Tuning a nanobody against an archaeal DUF192 protein

Our starting design was a 112-residue nanobody, and it had no reliably predicted way of sitting on its target, a DUF192 domain-containing protein from Archaea. Every structure and binding outcome here was computed, and none was measured.

The target sequence: MKITKNNKLIADKVCDCKSWKSFFGLRFRAGFKPFNAFLIHMLPDSVLDSFFVHFNFTAVWLTAQGKVLKVEKCTPNHFYAQVKSQNLVLELPANNKAGIKIGDTLFFQTAK

The starting nanobody: EVQLVESGGGLVQAGGSLRLSCVASGITISNGPMAWYRQPPGNERDWVATIILDNTAYADSVKGRFTVSRDNAKNTLYLQMNSLEPEDTATYYCWDPLRNIWGQGTLVTVSS

Predicted structure:
């Protein structure tokens, strides 16, 4: 899966975290490798957390259409409030240079 | 319908112990994230403890005194509270952050 903004590559080794295994996401990992992003599928009312994540990361809340609703710099062991119309959360390394801002639209391209 | 119901609150002298229970109905609480919060009189809800799988995390103010656990067979979350202090006086809530569902709360009063 590839994720782009304005035809610029954001991530190309994305863990698409579907099903119950989505709780694991970044938990209990040393870092993002072999991936460079994690995509979490959220219920409308779900609350994102960073418990048992051992490093900082950037979280990007998205609509189903890829519109950016919220961007948060996340630290371990916190809860982060849900956002109206949330569908996905994109997790990126804390040092990412993507420049993602509220109101941006991200494009998702599957490998087929 | 989906409900979380806390019990086990009451009046206890400082230094005493209480065990709170949170029984889930309409859903199975297993392996997923669950949390305890408390609301002291006249204050906002404060995080107390989180459990995900068998991993637990605690607020600094309760570390070493409180233990969160769950019994999957009984669909019940527990909070064991030891060495209680007057500052622990609050209404205690269990919370399912995945579904964003709160219990009604159980009052704990710690007298000096």
């Amino acid at each position: 899966m590839k994720i782009t903004k304005n035809n610029k590559l954001i991530a190309d080794k994305v863990c698409d975290c579907k099903s119950w295994k989505s709780f694991f996401g970044l938990r209990f990992r040393a870092g993002f490798k072999p991936f460079n992003a994690f995509l979490i599928h959220m219920l409308p009312d779900s609350v994102l957390d960073s418990f048992f994540v051992h490093f900082n990361f950037t979280a990007v809340w998205l609509t189903a259409q890829g519109k950016v609703l919220k961007v948060e710099k996340c630290t371990p062991n916190h809860f982060y409030a849900q956002v109206k119309s949330q569908n996905l959360v994109l997790e990126l390394p804390a040092n990412n240079k993507a420049g993602i801002k509220i109101g941006d639209t991200l494009f998702f391209q599957t490998a087929k | 319908e989906v409900q979380l119901v806390e019990s086990g609150g009451g009046l206890v002298q400082a230094g005493g112990s209480l065990r709170l229970s949170c029984v889930a109905s309409g859903i199975t609480i297993s392996n997923g994230p669950m949390a305890w919060y408390r609301q002291p009189p006249g204050n906002e809800r404060d995080w107390v403890a989180t459990i995900i799988l068998d991993n637990t995390a605690y607020a600094d103010s309760v570390k070493g005194r409180f233990t969160v656990s769950r019994d999957n067979a009984k669909n019940t979350l527990y909070l064991q509270m030891n060495s209680l202090e007057p500052e622990d006086t609050a209404t205690y809530y269990c919370w399912d952050p995945l579904r964003n569902i709160w219990g009604q709360g159980t009052l704990v009063t710690v007298s000096s």

Residues are numbered sequentially along each chain, without an antibody numbering scheme. Each mutant was built on and compared with the best nanobody so far, the parent sequence.

We began with G32K/N55R/L98E, and computed binding went down. Adding a charge to each of the three binding loops, CDR1, CDR2 and CDR3, left the nanobody's position just as uncertain, so no contacts could explain the drop.

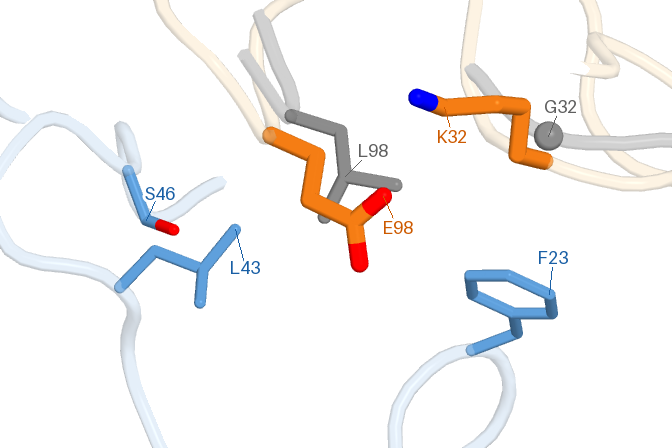
L98E and G32K near target F23, L43 and S46, with old side chains gray, new ones orange and target residues blue. These views use one predicted model apiece and draw its polar contacts as dashes; the text goes by what most predictions agree on, which may be fewer bonds.

I52F/T56D also lowered computed binding. An aromatic ring and an acid in CDR2 brought no dependable docking.

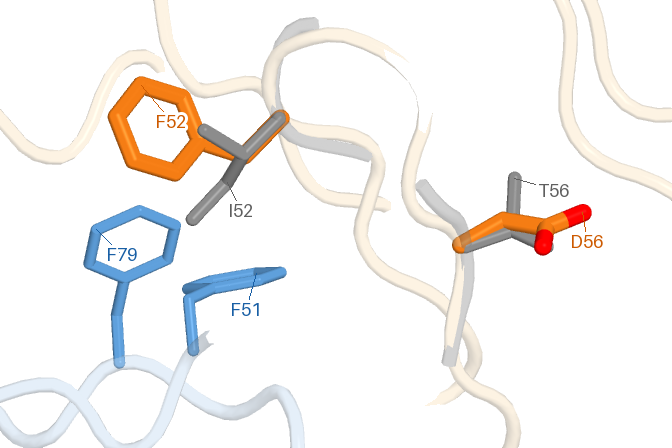
I52F and T56D with target F51 and F79, the old binder overlaid on the new pose.

With T50V/I52G, computed binding fell. This pair removed a hydroxyl and an entire side chain from CDR2, and the placement stayed unresolved.

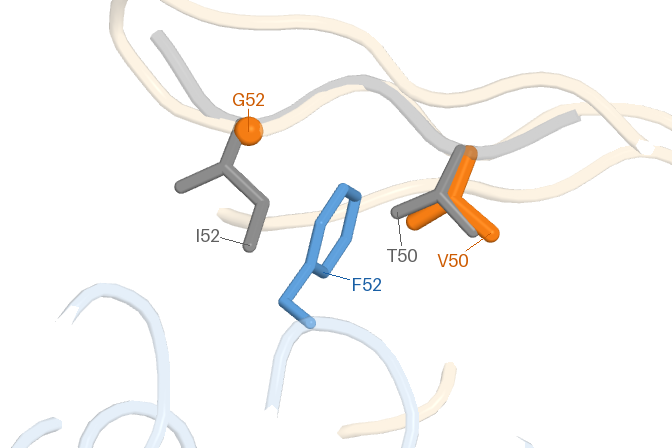
I52G and T50V with target F52, the old binder overlaid on the new pose.

G32K/L98M sent computed binding down as well. Lysine in CDR1, this time paired with a flexible, nonpolar methionine in CDR3, again gave no interface to interpret.

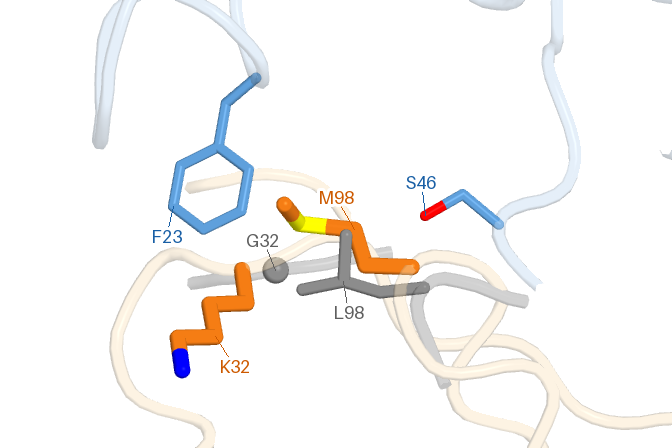
L98M and G32K beside target F23 and S46.

For T50G/N55I, computed binding declined. Trimming one CDR2 position and making another hydrophobic did not settle the nanobody.

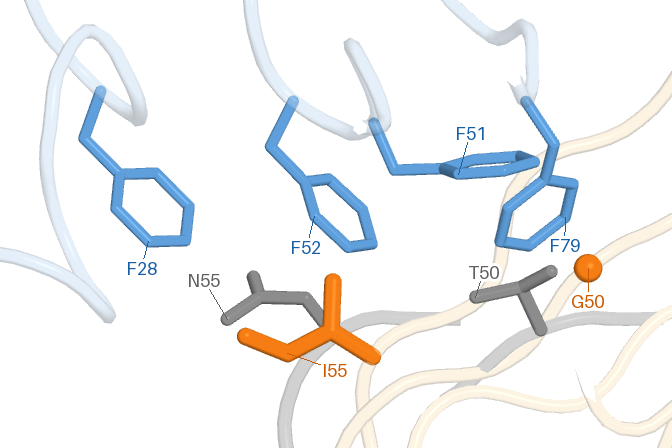
N55I and T50G with target F28, F51, F52 and F79.

G32I/T56F reduced computed binding. Extra hydrophobic bulk at these CDR1 and CDR2 positions produced no trustworthy pose either.

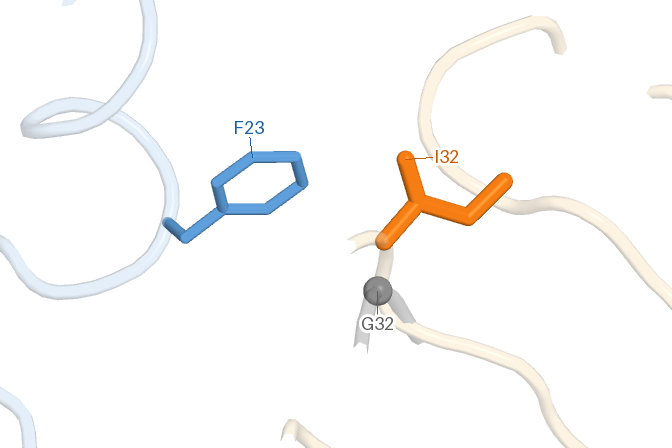
G32I beside target F23.

With N55F/L98T, computed binding went up sharply, and a well-defined complex appeared. In CDR2, the new F55 rested against target F23, F28 and F52, while in CDR3 the backbone of T98 hydrogen-bonded to target Q82. A phenyl ring plausibly suited that aromatic cluster better than polar asparagine. Arginine and isoleucine had brought no such gain at 55, but their partners differed, and neither new mutation was tested alone. This mutant became the parent sequence.

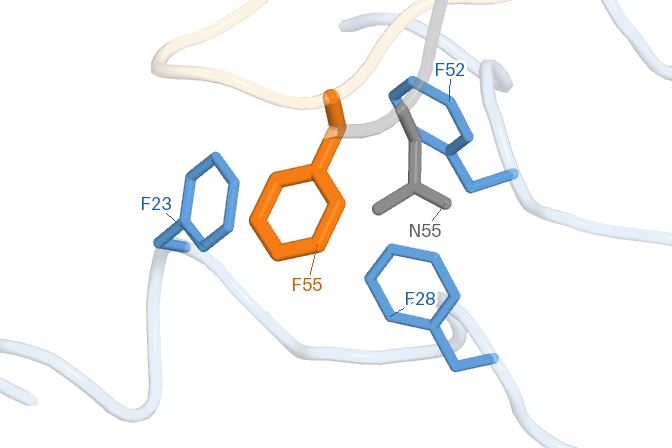
N55F among target F23, F28 and F52.

T50L/I52K/P97I drove computed binding far down. In the parent sequence, binder T50 had touched target F51 and F79, binder I52 had lain against target F23, F51 and F52, and CDR3's P97 had met target F79. The mutant had no clear pose. Burying a charged lysine among phenylalanines could be costly, though any of the three mutations might have contributed.

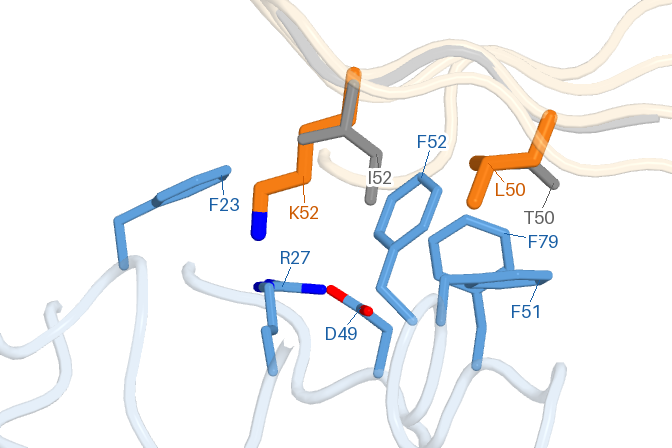
I52K and T50L overlaid on the earlier pose, with target F23, R27, D49, F51, F52 and F79.

Computed binding dropped steeply for P33Y/A57M. Binder P33 in CDR1 had contacted target F79, and A57 in CDR2 had contacted target F52. Both replacements were larger, so crowding may explain why the docking became uncertain.

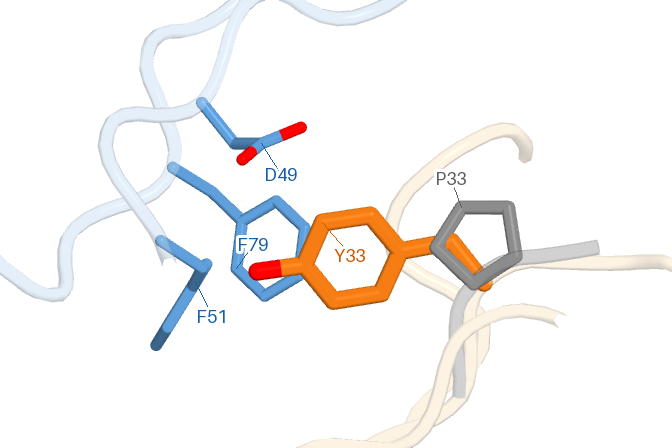
P33Y overlaid on the earlier pose, with target D49, F51 and F79.

I52Q/P97T likewise brought a large fall in computed binding, and the defined pose vanished. Both binder positions had packed against target phenylalanines, where polar groups probably could not make up for the water they had to shed.

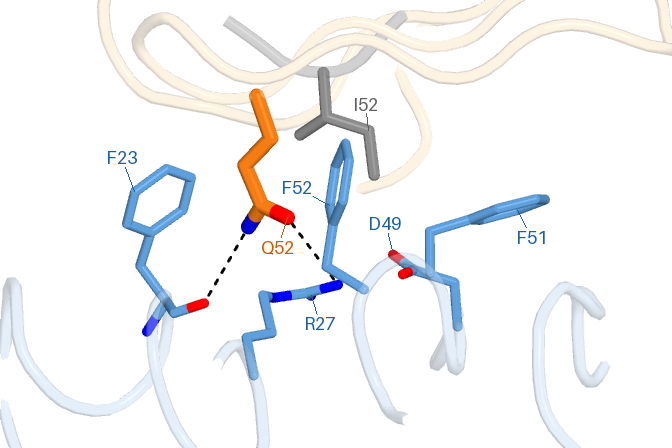
I52Q with target F23, R27, D49, F51 and F52.

P33R/T50L/P97I raised computed binding greatly. The nanobody shifted, and position 33 traded its contact with target F79 for a polar network. R33 formed a salt bridge with target D49 and hydrogen bonds to target S46 and the V47 backbone, and it also leaned on target F23. These gains apparently outweighed the nearby positive charge of target R27.

Binder L50 kept target F51 and F79 and added target F52. I97 packed against target V47 and F79 and made a backbone-to-backbone hydrogen bond with V47; unlike proline, isoleucine has an amide hydrogen to offer. In the new pose, framework Y37 and W47 reached target F79 and binder L53 reached target F24. Meanwhile, binder W47 left target N77, and binder I52 left target F23 and F51.

T50L and P97I had fared badly alongside I52K, which suggested that keeping I52, adding R33, or both made the difference. All three mutations joined the parent sequence.

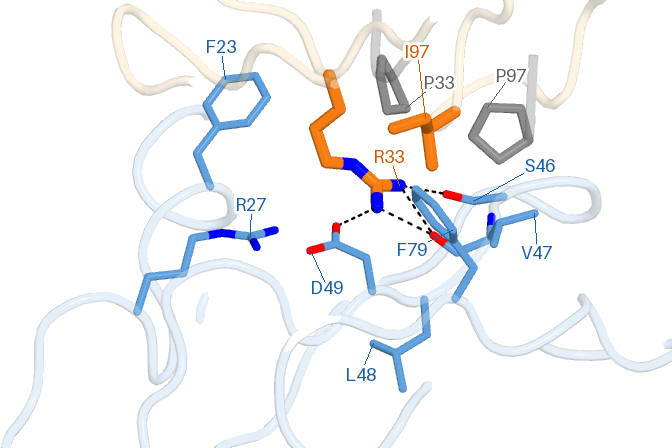
P33R and P97I with target F23, R27, S46, V47, L48, D49 and F79.

With I52T/I97M/T98N, computed binding plunged and the placement became unreliable. Binder I52 had packed against target F52 and I97 against target V47 and F79, while the T98 backbone had been bonded to target S46. Position 52 lost hydrophobic surface, and losing two beta-branched residues may have loosened CDR3.

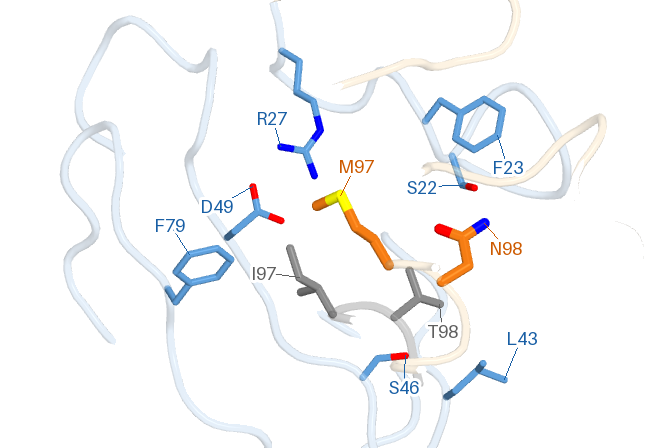
I97M and T98N with target S22, F23, R27, L43, S46, D49 and F79.

L53G/R99H took computed binding down a long way. L53 in CDR2 had rested on target F24, and R99 in CDR3 had only grazed target D45. Such modest contacts did not readily explain why the whole pose became uncertain.

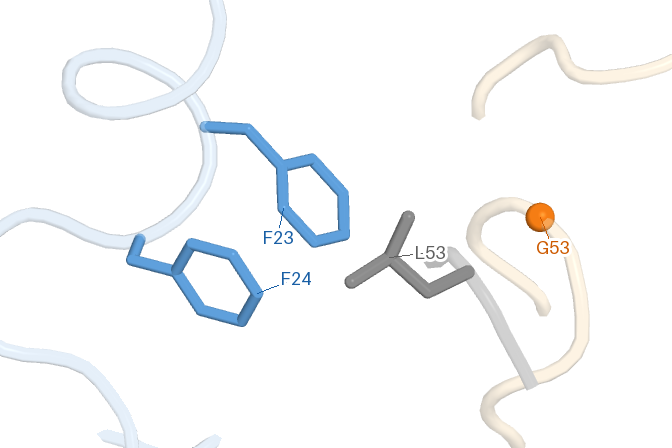
L53G near target F23 and F24.

Computed binding decreased with G32V/D54P, although the nanobody stayed docked. Binder G32 had brushed target F23, whereas V32 made no lasting contact, and position 54 made none before or after. The neighbors R33 and L53 lost their packing on target F23 and F24, respectively, perhaps because the stiffer residues reshaped the loops.

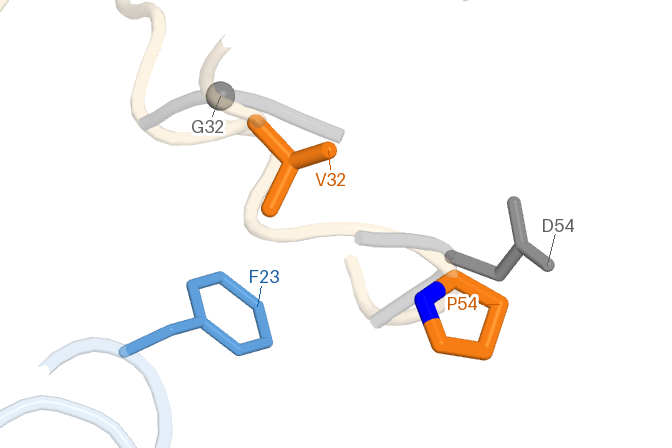
G32V and D54P near target F23.

R33P/T98S cut computed binding heavily, leaving no credible pose. Proline could not supply arginine's salt bridge to target D49 or its hydrogen bonds to target S46 and V47. That seemed the likelier cause, since serine could in principle have kept T98's backbone bond to target S46.

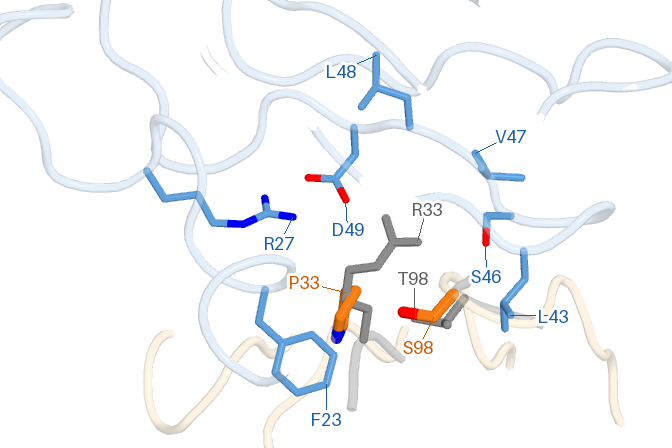
R33P and T98S with target F23, R27, L43, S46, V47, L48 and D49.

For L53G/D54P, computed binding held about level, and the parent sequence stayed. Binder position 53 gave up target F24, and both new residues just skimmed target F23. Binder I52 regained target F23, R33 lost it, and A57 lost target F51. Since both mutations were tolerated here, the earlier drops may have come from R99H and G32V, or from those particular pairings.

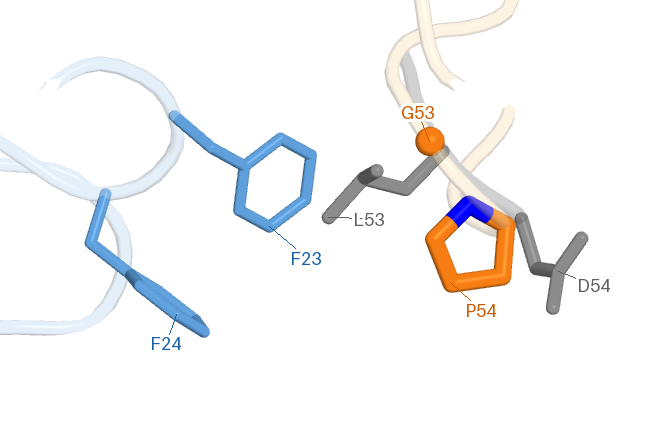
L53G and D54P near target F23 and F24.

G32S/R33P produced a steep decline in computed binding and no stable placement. Binder G32 had only a glancing contact with target F23 to lose, whereas R33 had its whole network around target D49. Two large losses sharing R33P pointed to the arginine, though neither isolated it.

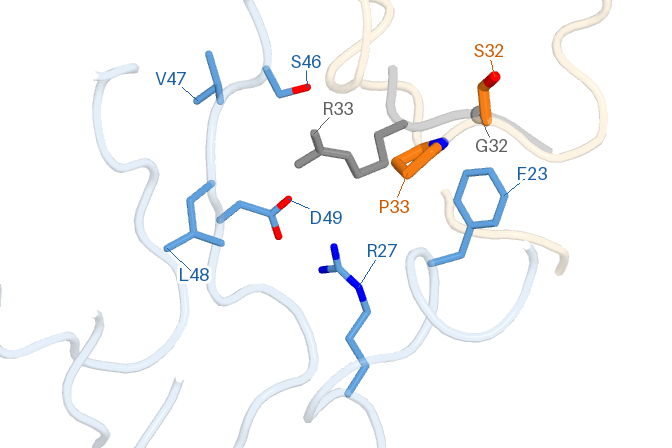
R33P and G32S with target F23, R27, S46, V47, L48 and D49.

With N31R/L50Y, computed binding went up. In CDR1, R31 lay against target F23, which N31 had scarcely reached. Binder Y50 kept leucine's contacts with target F51, F52 and F79, packed against target D49, and hydrogen-bonded to target R27 and D49. Tyrosine seemed well suited to this boundary, with a ring for the phenylalanines and a hydroxyl for the charged pair. Binder I52 also recovered target F23 as R33 let go of it. Both mutations were kept, and their separate shares remained unknown.

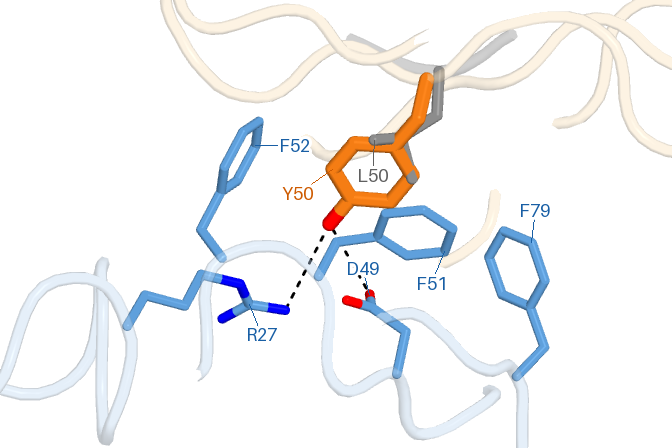
L50Y with target R27, D49, F51, F52 and F79.

That mutant was the best overall, with a confidently predicted interface and computed binding far above the start. Relative to the starting design, it carried N31R/P33R/T50Y/N55F/P97I/L98T.

The final nanobody: EVQLVESGGGLVQAGGSLRLSCVASGITISRGRMAWYRQPPGNERDWVAYIILDFTAYADSVKGRFTVSRDNAKNTLYLQMNSLEPEDTATYYCWDITRNIWGQGTLVTVSS

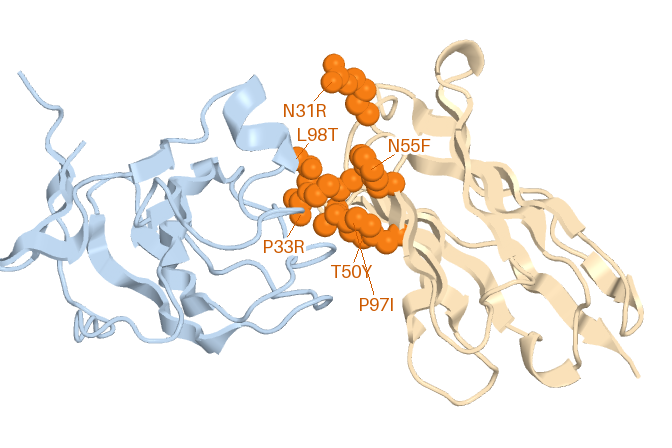
The whole final complex, with the target pale blue, the binder pale orange and side chains that differ from the start as orange spheres.

So what did this target want? The predictions favored hydrophobic cover for its phenylalanines. Binder F55 met target F24, F28 and F52, and binder I52 met target F23, R27 and F52. Small A57 fitted against target F51 and F52, R31 and L53 lined target F23, and binder Y37, W47, W95 and I97 gathered around target F79.

They also favored polar partners beside that surface: arginine at binder position 33 for target D49, S46 and V47, and tyrosine at 50 for target R27 and D49. In CDR3, they favored isoleucine at 97 and threonine at 98, whose backbones bonded to target V47 and S46, with binder N100 bonding to the target D45 backbone.

The changes to avoid, judged from combined mutations, were replacing binder I52, especially with something polar or charged, returning R33 to proline, and enlarging G32. Every mutant that did any of these had lower computed binding.